Biochemist: The target is a bacterial ParE-like toxin domain protein, from a type II toxin-antitoxin system: MYEIFLTNTANKSQKKLDKPLRLKIKDSLTQIANDPEGLGEKLTSPLTNIYSHHIKYTGKEFRIAYSIDTDNLIVIVHLIAAHENFYKKLKLLIDR

The starting binder is a nanobody: EVQLVESGGGVVQPGRSLRLSCAASGFTISSYGMHWVRQAPGKGLEWIGNIARRGRTKYNPSLKSLVTISRDDSTNTLYLQMNSLRAEDTAIYYCARPKDPNLYSNGPDPDDYYWGKGTLVTVSS

The predicted pose of the binder on its target:
Amino acid sequence: MYEIFLTNTANKSQKKLDKPLRLKIKDSLTQIANDPEGLGEKLTSPLTNIYSHHIKYTGKEFRIAYSIDTDNLIVIVHLIAAHENFYKKLKLLIDR
Amino acid sequence: EVQLVESGGGVVQPGRSLRLSCAASGFTISSYGMHWVRQAPGKGLEWIGNIARRGRTKYNPSLKSLVTISRDDSTNTLYLQMNSLRAEDTAIYYCARPKDPNLYSNGPDPDDYYWGKGTLVTVSS
């Protein structure tokens, strides 16, 4: 089972969300930790080696962007955000 | 009962090195990603770094050349080596264990961790 490491950006963004959504996100992170390569959709260039997993909540879609350190069994979560502007935000974080 | 006891703090001169210890009881230290966090007087918590279950370390980029985290599984003890200490490194240093064995962050939210009492490091010329 992988460890989930939330970057400070991802952690701060999820803590701003209401409690029911935070619980759904925690459940999704647990599922990702069990099968990170199988659960997420691998993104294409320029976001190579990044996976995305989506969650539906109150008619809206949220996404979790993560990378996998298979040698250390760590999933690094880079962004948790609503679908709108998700890829724009993700590109800004990864290009840094 | 989860307990964390930091030690090794004290008054040190600028430029010197110091190694802090954190004795853990009530759990196996290698079963968690263990963290060091500090709080300078009048300031918020600052994450220093962690050591993952399999030994990978991650550090606050602003501190990474100055600190090293290690652990000794046989004594259930976490260590923080600090080098080239400066007055701005004066702080209370805490070791912390995530409440969740599988989920943690480099954000020092007090509610996500079990905390030690801390050990004071004063860097003074």

Where do they meet?

Structural biologist: Mainly along an exposed target strand, Glu3 to Leu6, which pairs backbone to backbone with the nanobody's CDR3 loop. CDR2 lies against target Asn72 to Ile74, and aspartates in CDR3 reach target Lys15 and Lys26. Numbering is sequential along each chain, not by an antibody scheme. All the structures and binding outcomes here are computed, not measured.

Biochemist: The first mutant has isoleucine in place of Leu103, which touches target Ile4, Leu6 and Leu29, and aspartate in place of Gly107, which grazes target Asn8 and Asn11. Does that improve complementarity?

Structural biologist: Yes, predicted binding improves, and this becomes the working design. Ile103 keeps target Ile4 and Leu29, while Asp107 hydrogen-bonds to target Asn11 and forms salt bridges with Lys12 and Lys15. An acid beside two lysines plausibly helps, though the swaps can't be credited separately.

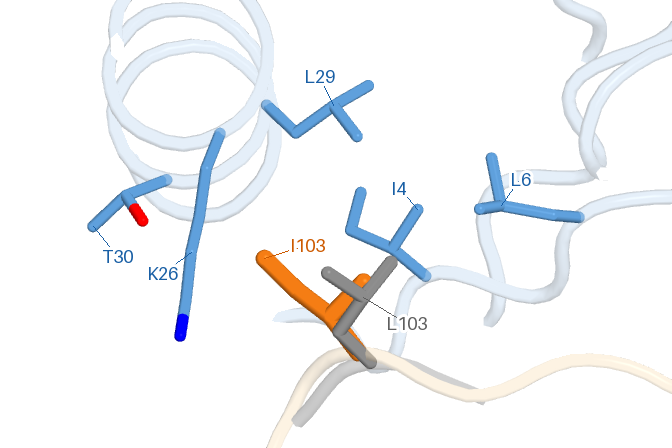
Isoleucine in place of Leu103 near target Ile4, Leu6 and Leu29, with the old side chain gray, the new one orange and target residues blue. These views use one predicted model apiece and draw its polar contacts as dashes; some don't hold up in repeat predictions, and the text doesn't count them.

Biochemist: Binder Asn106 rests on target Phe5 and hydrogen-bonds to the backbone of target Asn8. With serine in its place, is binding preserved, improved or reduced?

Structural biologist: Improved, in the prediction, so the serine stays. It keeps both contacts and adds a backbone hydrogen bond with target Leu6, although binder Ser105 loses its bond to target Asn11. The smaller side chain probably lets the strand pairing extend.

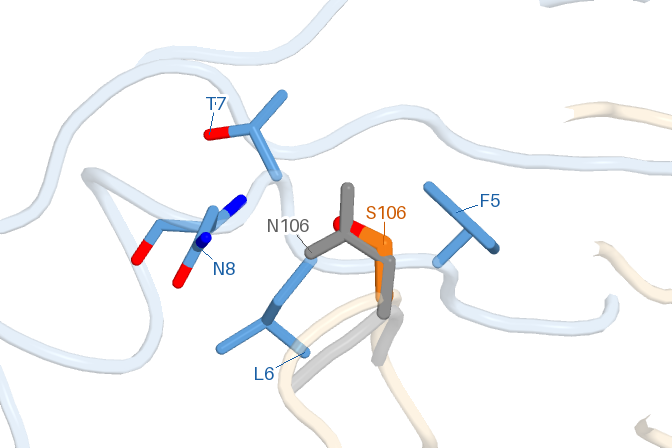
Serine in place of Asn106, beside target Phe5, Leu6 and Asn8.

Biochemist: Next is tryptophan in place of Arg56, which pairs with target Asp69 and touches Asn72 and Ile74, plus methionine in place of Ser105, which sits against target Leu6 and Asn11. Does this mutant bind more tightly than the working design?

Structural biologist: No, it is predicted to bind far less tightly. Trp56 reaches target Phe5 but gives up the salt bridge. Met105 keeps the same neighbours, yet binder Asp107 loses its pairing with target Lys12. Lost charge and a crowded loop could both contribute.

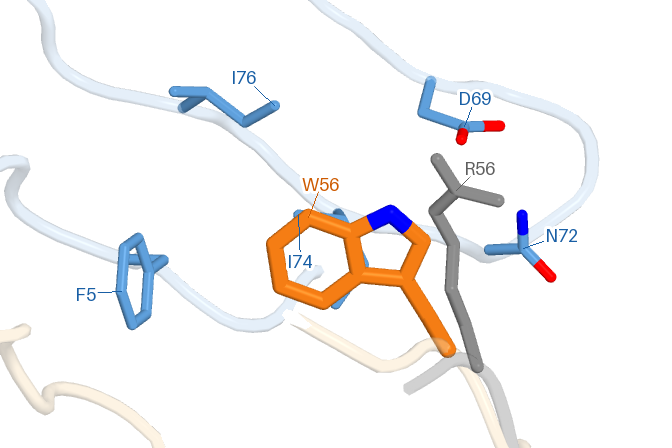
Tryptophan in place of Arg56, near target Phe5, Asp69, Asn72 and Ile74.

Biochemist: Take leucine in place of that same Arg56, with lysine in place of Tyr104. The tyrosine hydrogen-bonds to target Glu3, lies on Phe5 and pairs its backbone with Ile4 and Leu6. How does this stack up against the working design?

Structural biologist: Far behind on predicted binding. Lys104 keeps the backbone pairing and forms a salt bridge with target Glu3, while Leu56 cannot pair with target Asp69. The new charge pair apparently doesn't make up for losing the ring and the arginine.

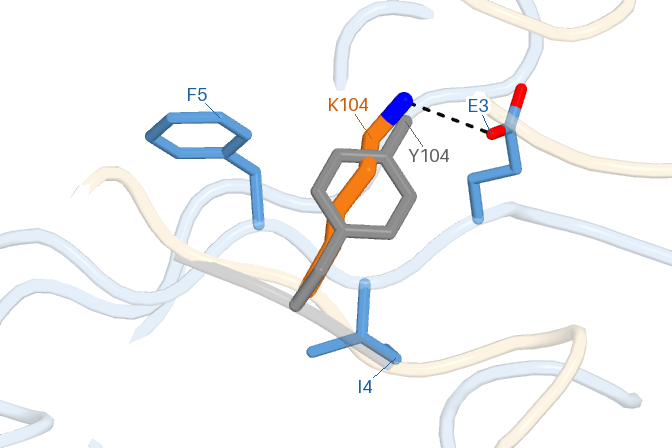
Lysine in place of Tyr104, beside target Glu3, Ile4 and Phe5.

Biochemist: Now tyrosine in place of Asn102, which touches target Met1 and pairs with the Ile4 backbone, and glycine in place of Asp107, which holds target Asn11 and Lys12. Is the fit better?

Structural biologist: No, computed binding worsens greatly. Tyr102 makes the same contacts, but Gly107 offers only a backbone bond to target Asn11, and binder Arg53 loses its bond to target Met1. The missing acid is a likely cause, though the tyrosine may contribute.

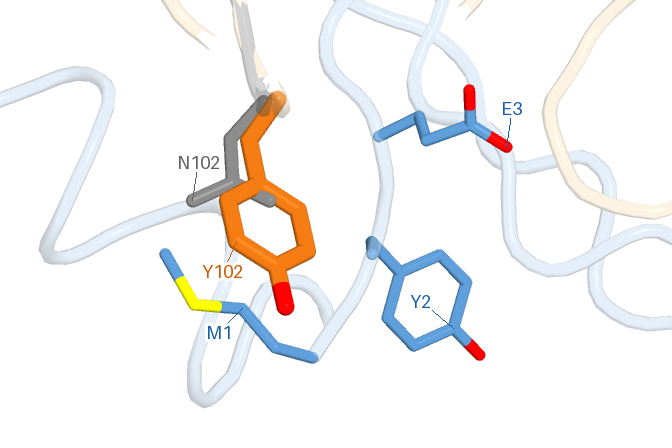
Tyrosine in place of Asn102, near target Met1, Tyr2 and Glu3.

Biochemist: Consider glutamate in place of Gly33, a CDR1 residue just brushing target Glu3, and tyrosine in place of Ile103, which contacts target Ile4 and Leu29. Does binding hold, rise or fall?

Structural biologist: It is predicted to fall sharply. No reliable bound arrangement emerges, so there are no new contacts to read. Glu33 might repel target Glu3, and the tyrosine might be too bulky.

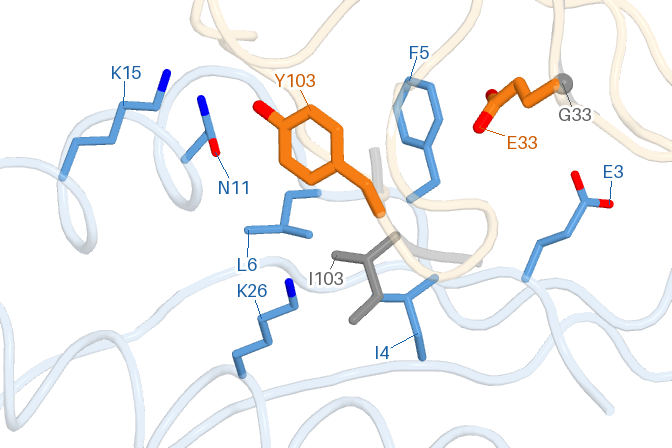
Tyrosine in place of Ile103 and glutamate in place of Gly33, laid onto the earlier design's pose near target Glu3, Ile4 and Lys26.

Biochemist: What about histidine in place of Arg53, which hydrogen-bonds to target Met1 and Glu3, with isoleucine in place of Tyr104, the ring over target Glu3 and Phe5? Is binding tighter?

Structural biologist: No, it is expected to be much weaker, and the nanobody can't be placed with any certainty. Both old residues meet target Glu3, so shortening them together may undermine that end of the strand.

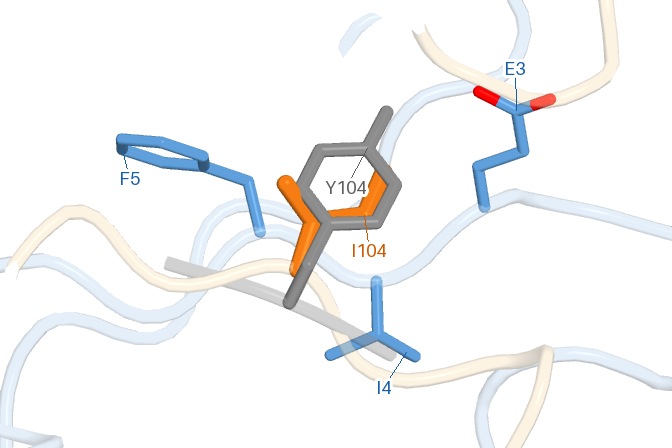
Isoleucine in place of Tyr104, with target Glu3, Ile4 and Phe5.

Biochemist: Here is a single swap, glycine in place of Ser105, which nestles against target Leu6 and Asn11. How does it compare with the working design?

Structural biologist: Its modelled binding is far behind. Gly105 only skims target Phe5 and Leu6, and binder Asp107 loses its hold on target Asn11. The serine probably fills a small space and steadies the loop, where glycine leaves a gap and adds flexibility.

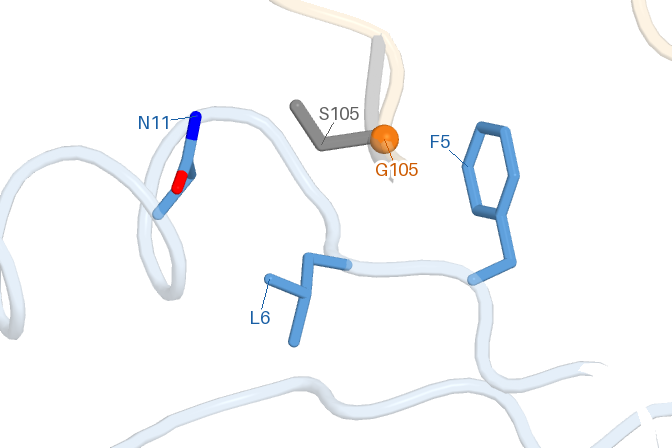
Glycine in place of Ser105, near target Phe5, Leu6 and Asn11.

Biochemist: Suppose there is histidine in place of both Arg56, the partner of target Asp69, and Ser105, beside target Leu6 and Asn11. Does complementarity improve?

Structural biologist: No, predicted binding is much worse. His56 hydrogen-bonds to target Asn72 but lacks the salt bridge. His105 keeps the serine's neighbours, while binder Asp107 again lets go of target Asn11. Extra bulk at 105 may displace the loop, although that effect isn't isolated here.

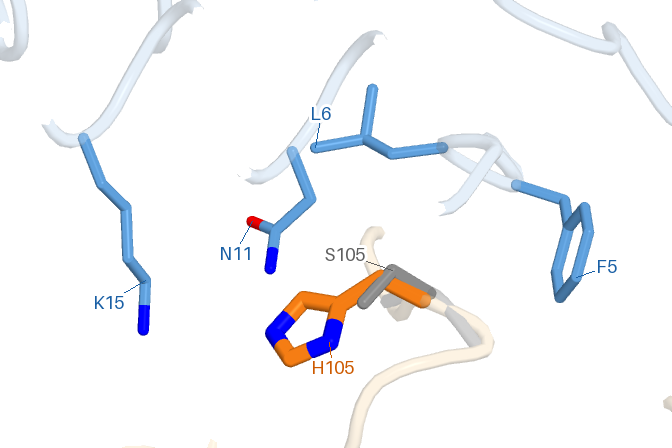
Histidine in place of Ser105, near target Leu6, Asn11 and Lys15.

Biochemist: And alanine in place of Tyr104 with aspartate in place of Ser105, two residues that together cover target Glu3 to Leu6 and Asn11? Is binding preserved, improved or reduced?

Structural biologist: Greatly reduced, by the prediction, with no trustworthy structure for the complex. Alanine removes the ring from target Phe5, and aspartate would put a charge against nonpolar Leu6. Either could be costly.

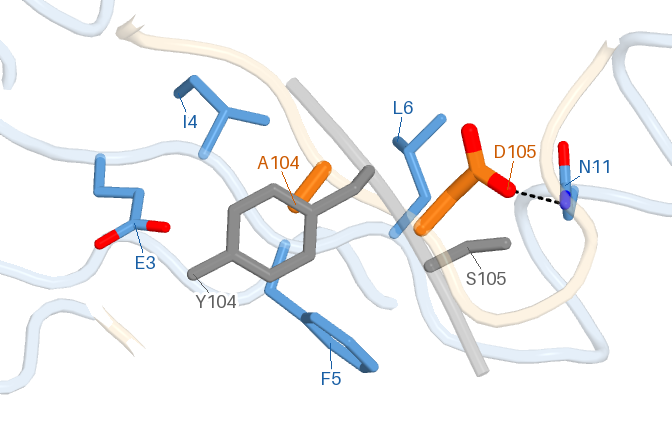
Alanine in place of Tyr104 and aspartate in place of Ser105, near target Glu3, Phe5, Leu6 and Asn11.

Biochemist: Next comes alanine in place of Gly33, at the fringe of target Glu3, and glutamate in place of Asp111, which has no lasting target contact. Does this mutant bind more tightly?

Structural biologist: Yes, more tightly as modelled, and both swaps join the working design. Ala33 still hardly reaches target Glu3, but Glu111 forms a salt bridge with target Lys15. Binder Arg54 slips off target Asn72. Glutamate's longer reach may explain the gain, though alanine could also stiffen CDR1.

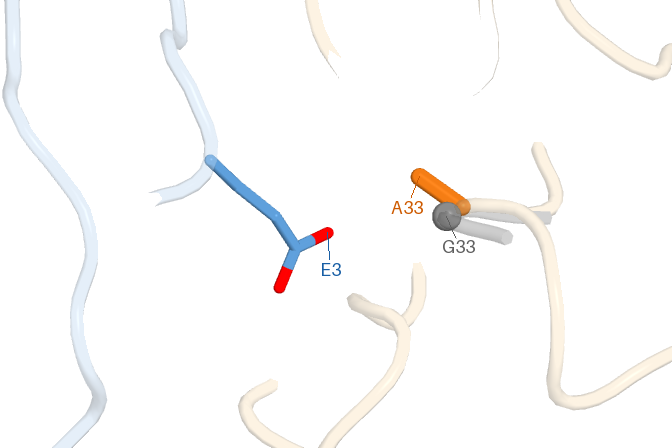
Alanine in place of Gly33, near target Glu3.

Biochemist: Now leucine in place of Lys58, which touches target Phe5 and Ile76, and glutamine in place of Asp107, which engages target Asn8, Asn11 and Lys12. Where does that stand against the new working design?

Structural biologist: Behind it on computed binding. Leu58 keeps only target Phe5, Gln107 makes just a backbone bond to target Asn11, and binder Glu111 loses target Lys15. A neutral amide probably suits this basic patch less well, and the lost Ile76 contact may add to the cost.

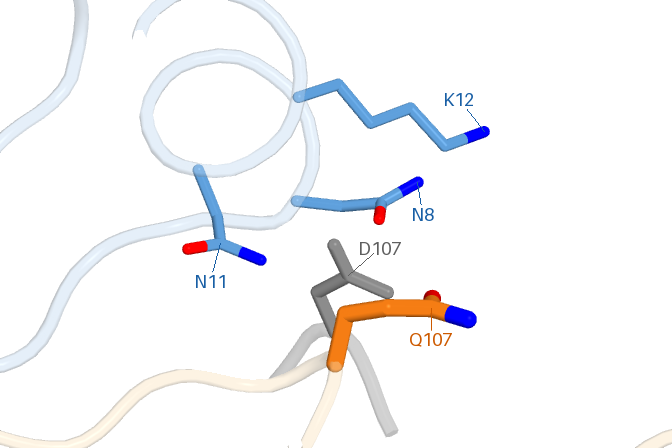
Glutamine in place of Asp107, beside target Asn8, Asn11 and Lys12.

Biochemist: Take phenylalanine in place of binder Ile29, which makes no consistent target contact, and tyrosine in place of Ile103, now against target Ile4, Lys26 and Leu29. Do the surfaces match better?

Structural biologist: No, predicted binding worsens. Phe29 still has no regular partner, and Tyr103 keeps the isoleucine's neighbours and adds target Leu6. The contacts don't readily explain the loss.

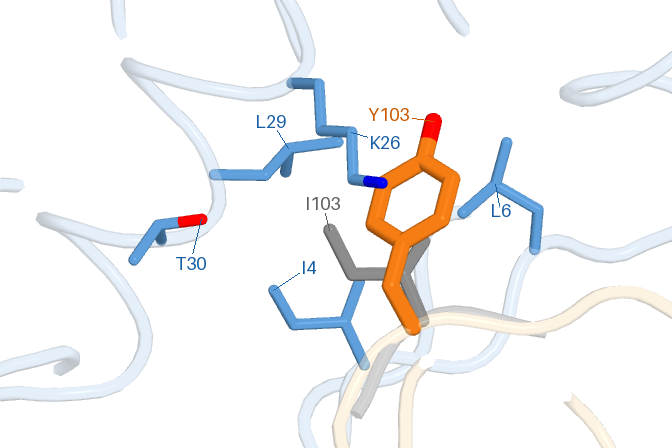
Tyrosine in place of Ile103, among target Ile4, Leu6, Lys26 and Leu29.

Biochemist: Then there is glycine in place of Ser106, which touches target Phe5 and bonds to the Leu6 and Asn8 backbone, with glutamate in place of Asp112, a partner of target Lys15. Is binding maintained, strengthened or weakened?

Structural biologist: Weakened, the prediction says. Gly106 loses those hydrogen bonds, Glu112 has no stable partner, and binder Asp107 loses its bonds to target Asn11 and Lys12. Glycine may loosen the strand pairing, and the longer acid may be poorly placed.

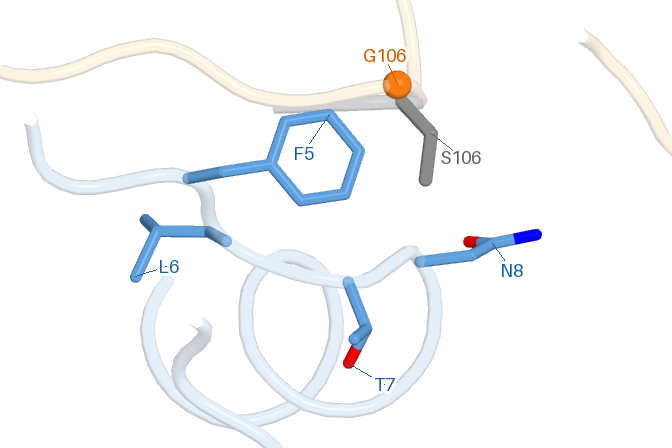
Glycine in place of Ser106, beside target Phe5, Leu6 and Asn8.

Biochemist: What of lysine in place of Arg54, which leans on target Leu73, and phenylalanine in place of Tyr104, which hydrogen-bonds to target Glu3? Does that bind more tightly?

Structural biologist: No, less tightly, as computed. Lys54 adds target Asn72 and a bond to the Asp71 backbone. Phe104 keeps the ring contacts and strand pairing but cannot hydrogen-bond to the side chain of target Glu3. Binder Trp47 and Glu111 also lose their contacts. The hydroxyl probably matters, though the lysine may share the blame.

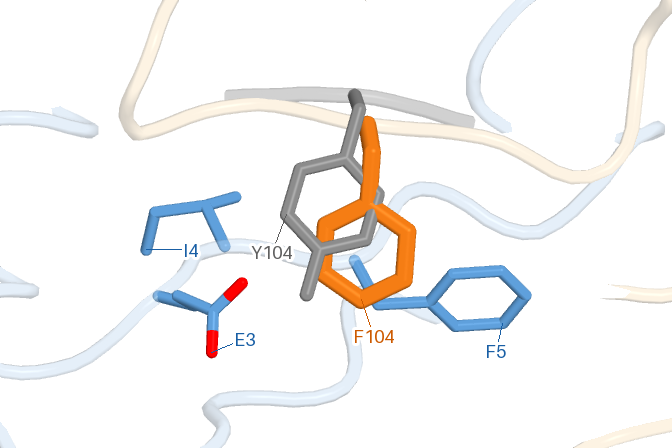
Phenylalanine in place of Tyr104, against target Glu3, Ile4 and Phe5.

Biochemist: Consider arginine in place of Tyr104, on target Glu3 and Phe5, plus serine in place of Asp109, which pairs with target Lys15. How does this mutant stack up?

Structural biologist: Far behind the working design in predicted binding, and without a dependable bound structure. Arginine could in principle pair with target Glu3, but losing both the aromatic ring and an acid probably outweighs that.

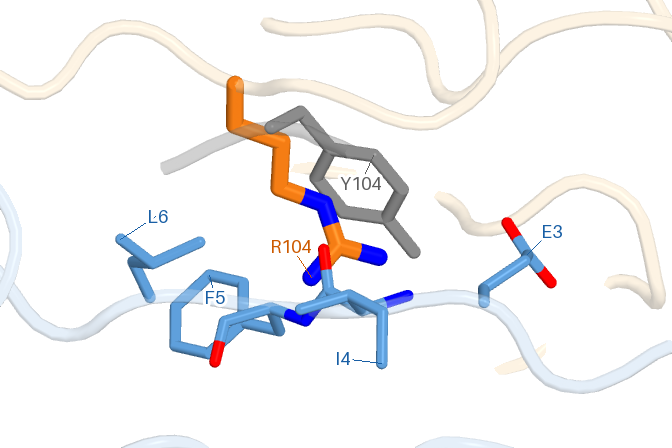
Arginine in place of Tyr104, laid onto the earlier design's pose beside target Glu3 to Leu6.

Biochemist: Next is glutamate in place of Asp109 and threonine in place of Asp112. Both aspartates form salt bridges with target Lys15. Does complementarity improve?

Structural biologist: No, modelled binding worsens. Glu109 keeps its bridge and binder Asp107 gains one to that lysine, but Thr112 makes no steady contact and binder Glu111 loses its bridge. The exact arrangement of acids around target Lys15 seems to matter.

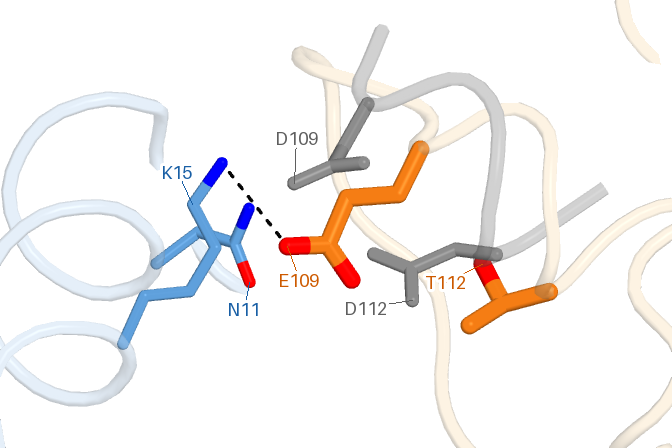
Glutamate in place of Asp109 and threonine in place of Asp112, near target Asn11 and Lys15.

Biochemist: Take serine in place of Ile103, which lies on target Ile4, Lys26 and Leu29, and glycine in place of Asp107, which bonds to target Asn11 and Lys12. Is binding preserved, improved or reduced?

Structural biologist: Predicted binding is heavily reduced, and the nanobody's position becomes uncertain. CDR3 probably loses a hydrophobic anchor and a charged one at once.

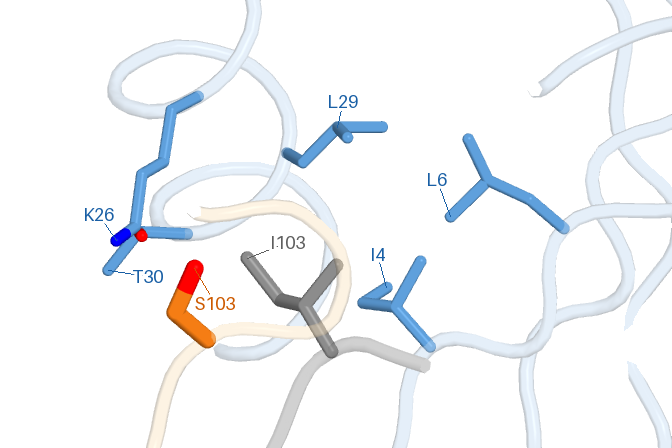
Serine in place of Ile103, near target Ile4, Lys26 and Leu29.

Biochemist: Which design comes out best overall?

Structural biologist: The one carrying Ala33, Ile103, Ser106, Asp107 and Glu111. Its predicted binding is far better than the starting nanobody's, and its interface is modelled with confidence. Its sequence is: EVQLVESGGGVVQPGRSLRLSCAASGFTISSYAMHWVRQAPGKGLEWIGNIARRGRTKYNPSLKSLVTISRDDSTNTLYLQMNSLRAEDTAIYYCARPKDPNIYSSDPDPEDYYWGKGTLVTVSS

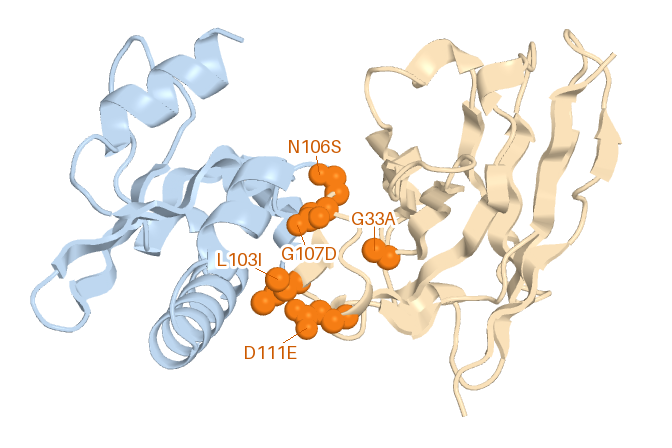
The whole final complex, with the target pale blue, the binder pale orange and side chains that differ from the start as orange spheres.

Biochemist: So what does this target want from a binder?

Structural biologist: The predictions favor a CDR3 whose backbone at 102, 104 and 106 pairs with target Ile4 and Leu6. Along it they favor an aliphatic side chain at 103 for target Ile4 and Leu29, tyrosine at 104 to cover target Phe5 and bond to Glu3, and small serines at 105 and 106. Only those two serine positions are tested by single swaps, so the other preferences are less certain.

Around that core, they favor acids facing the target's lysines: binder Asp100 for Lys26, Asp107 for Lys12, and Asp109, Glu111 and Asp112 for Lys15. Binder Trp47 and the long side chains of Arg53, Arg54, Arg56 and Lys58 complete the contact surface.

They argue against glycine at 105 to 107, bulk or charge at 105, tyrosine or serine at 103, replacing Tyr104 or Arg56, and neutralizing the acids that face target Lys12 and Lys15.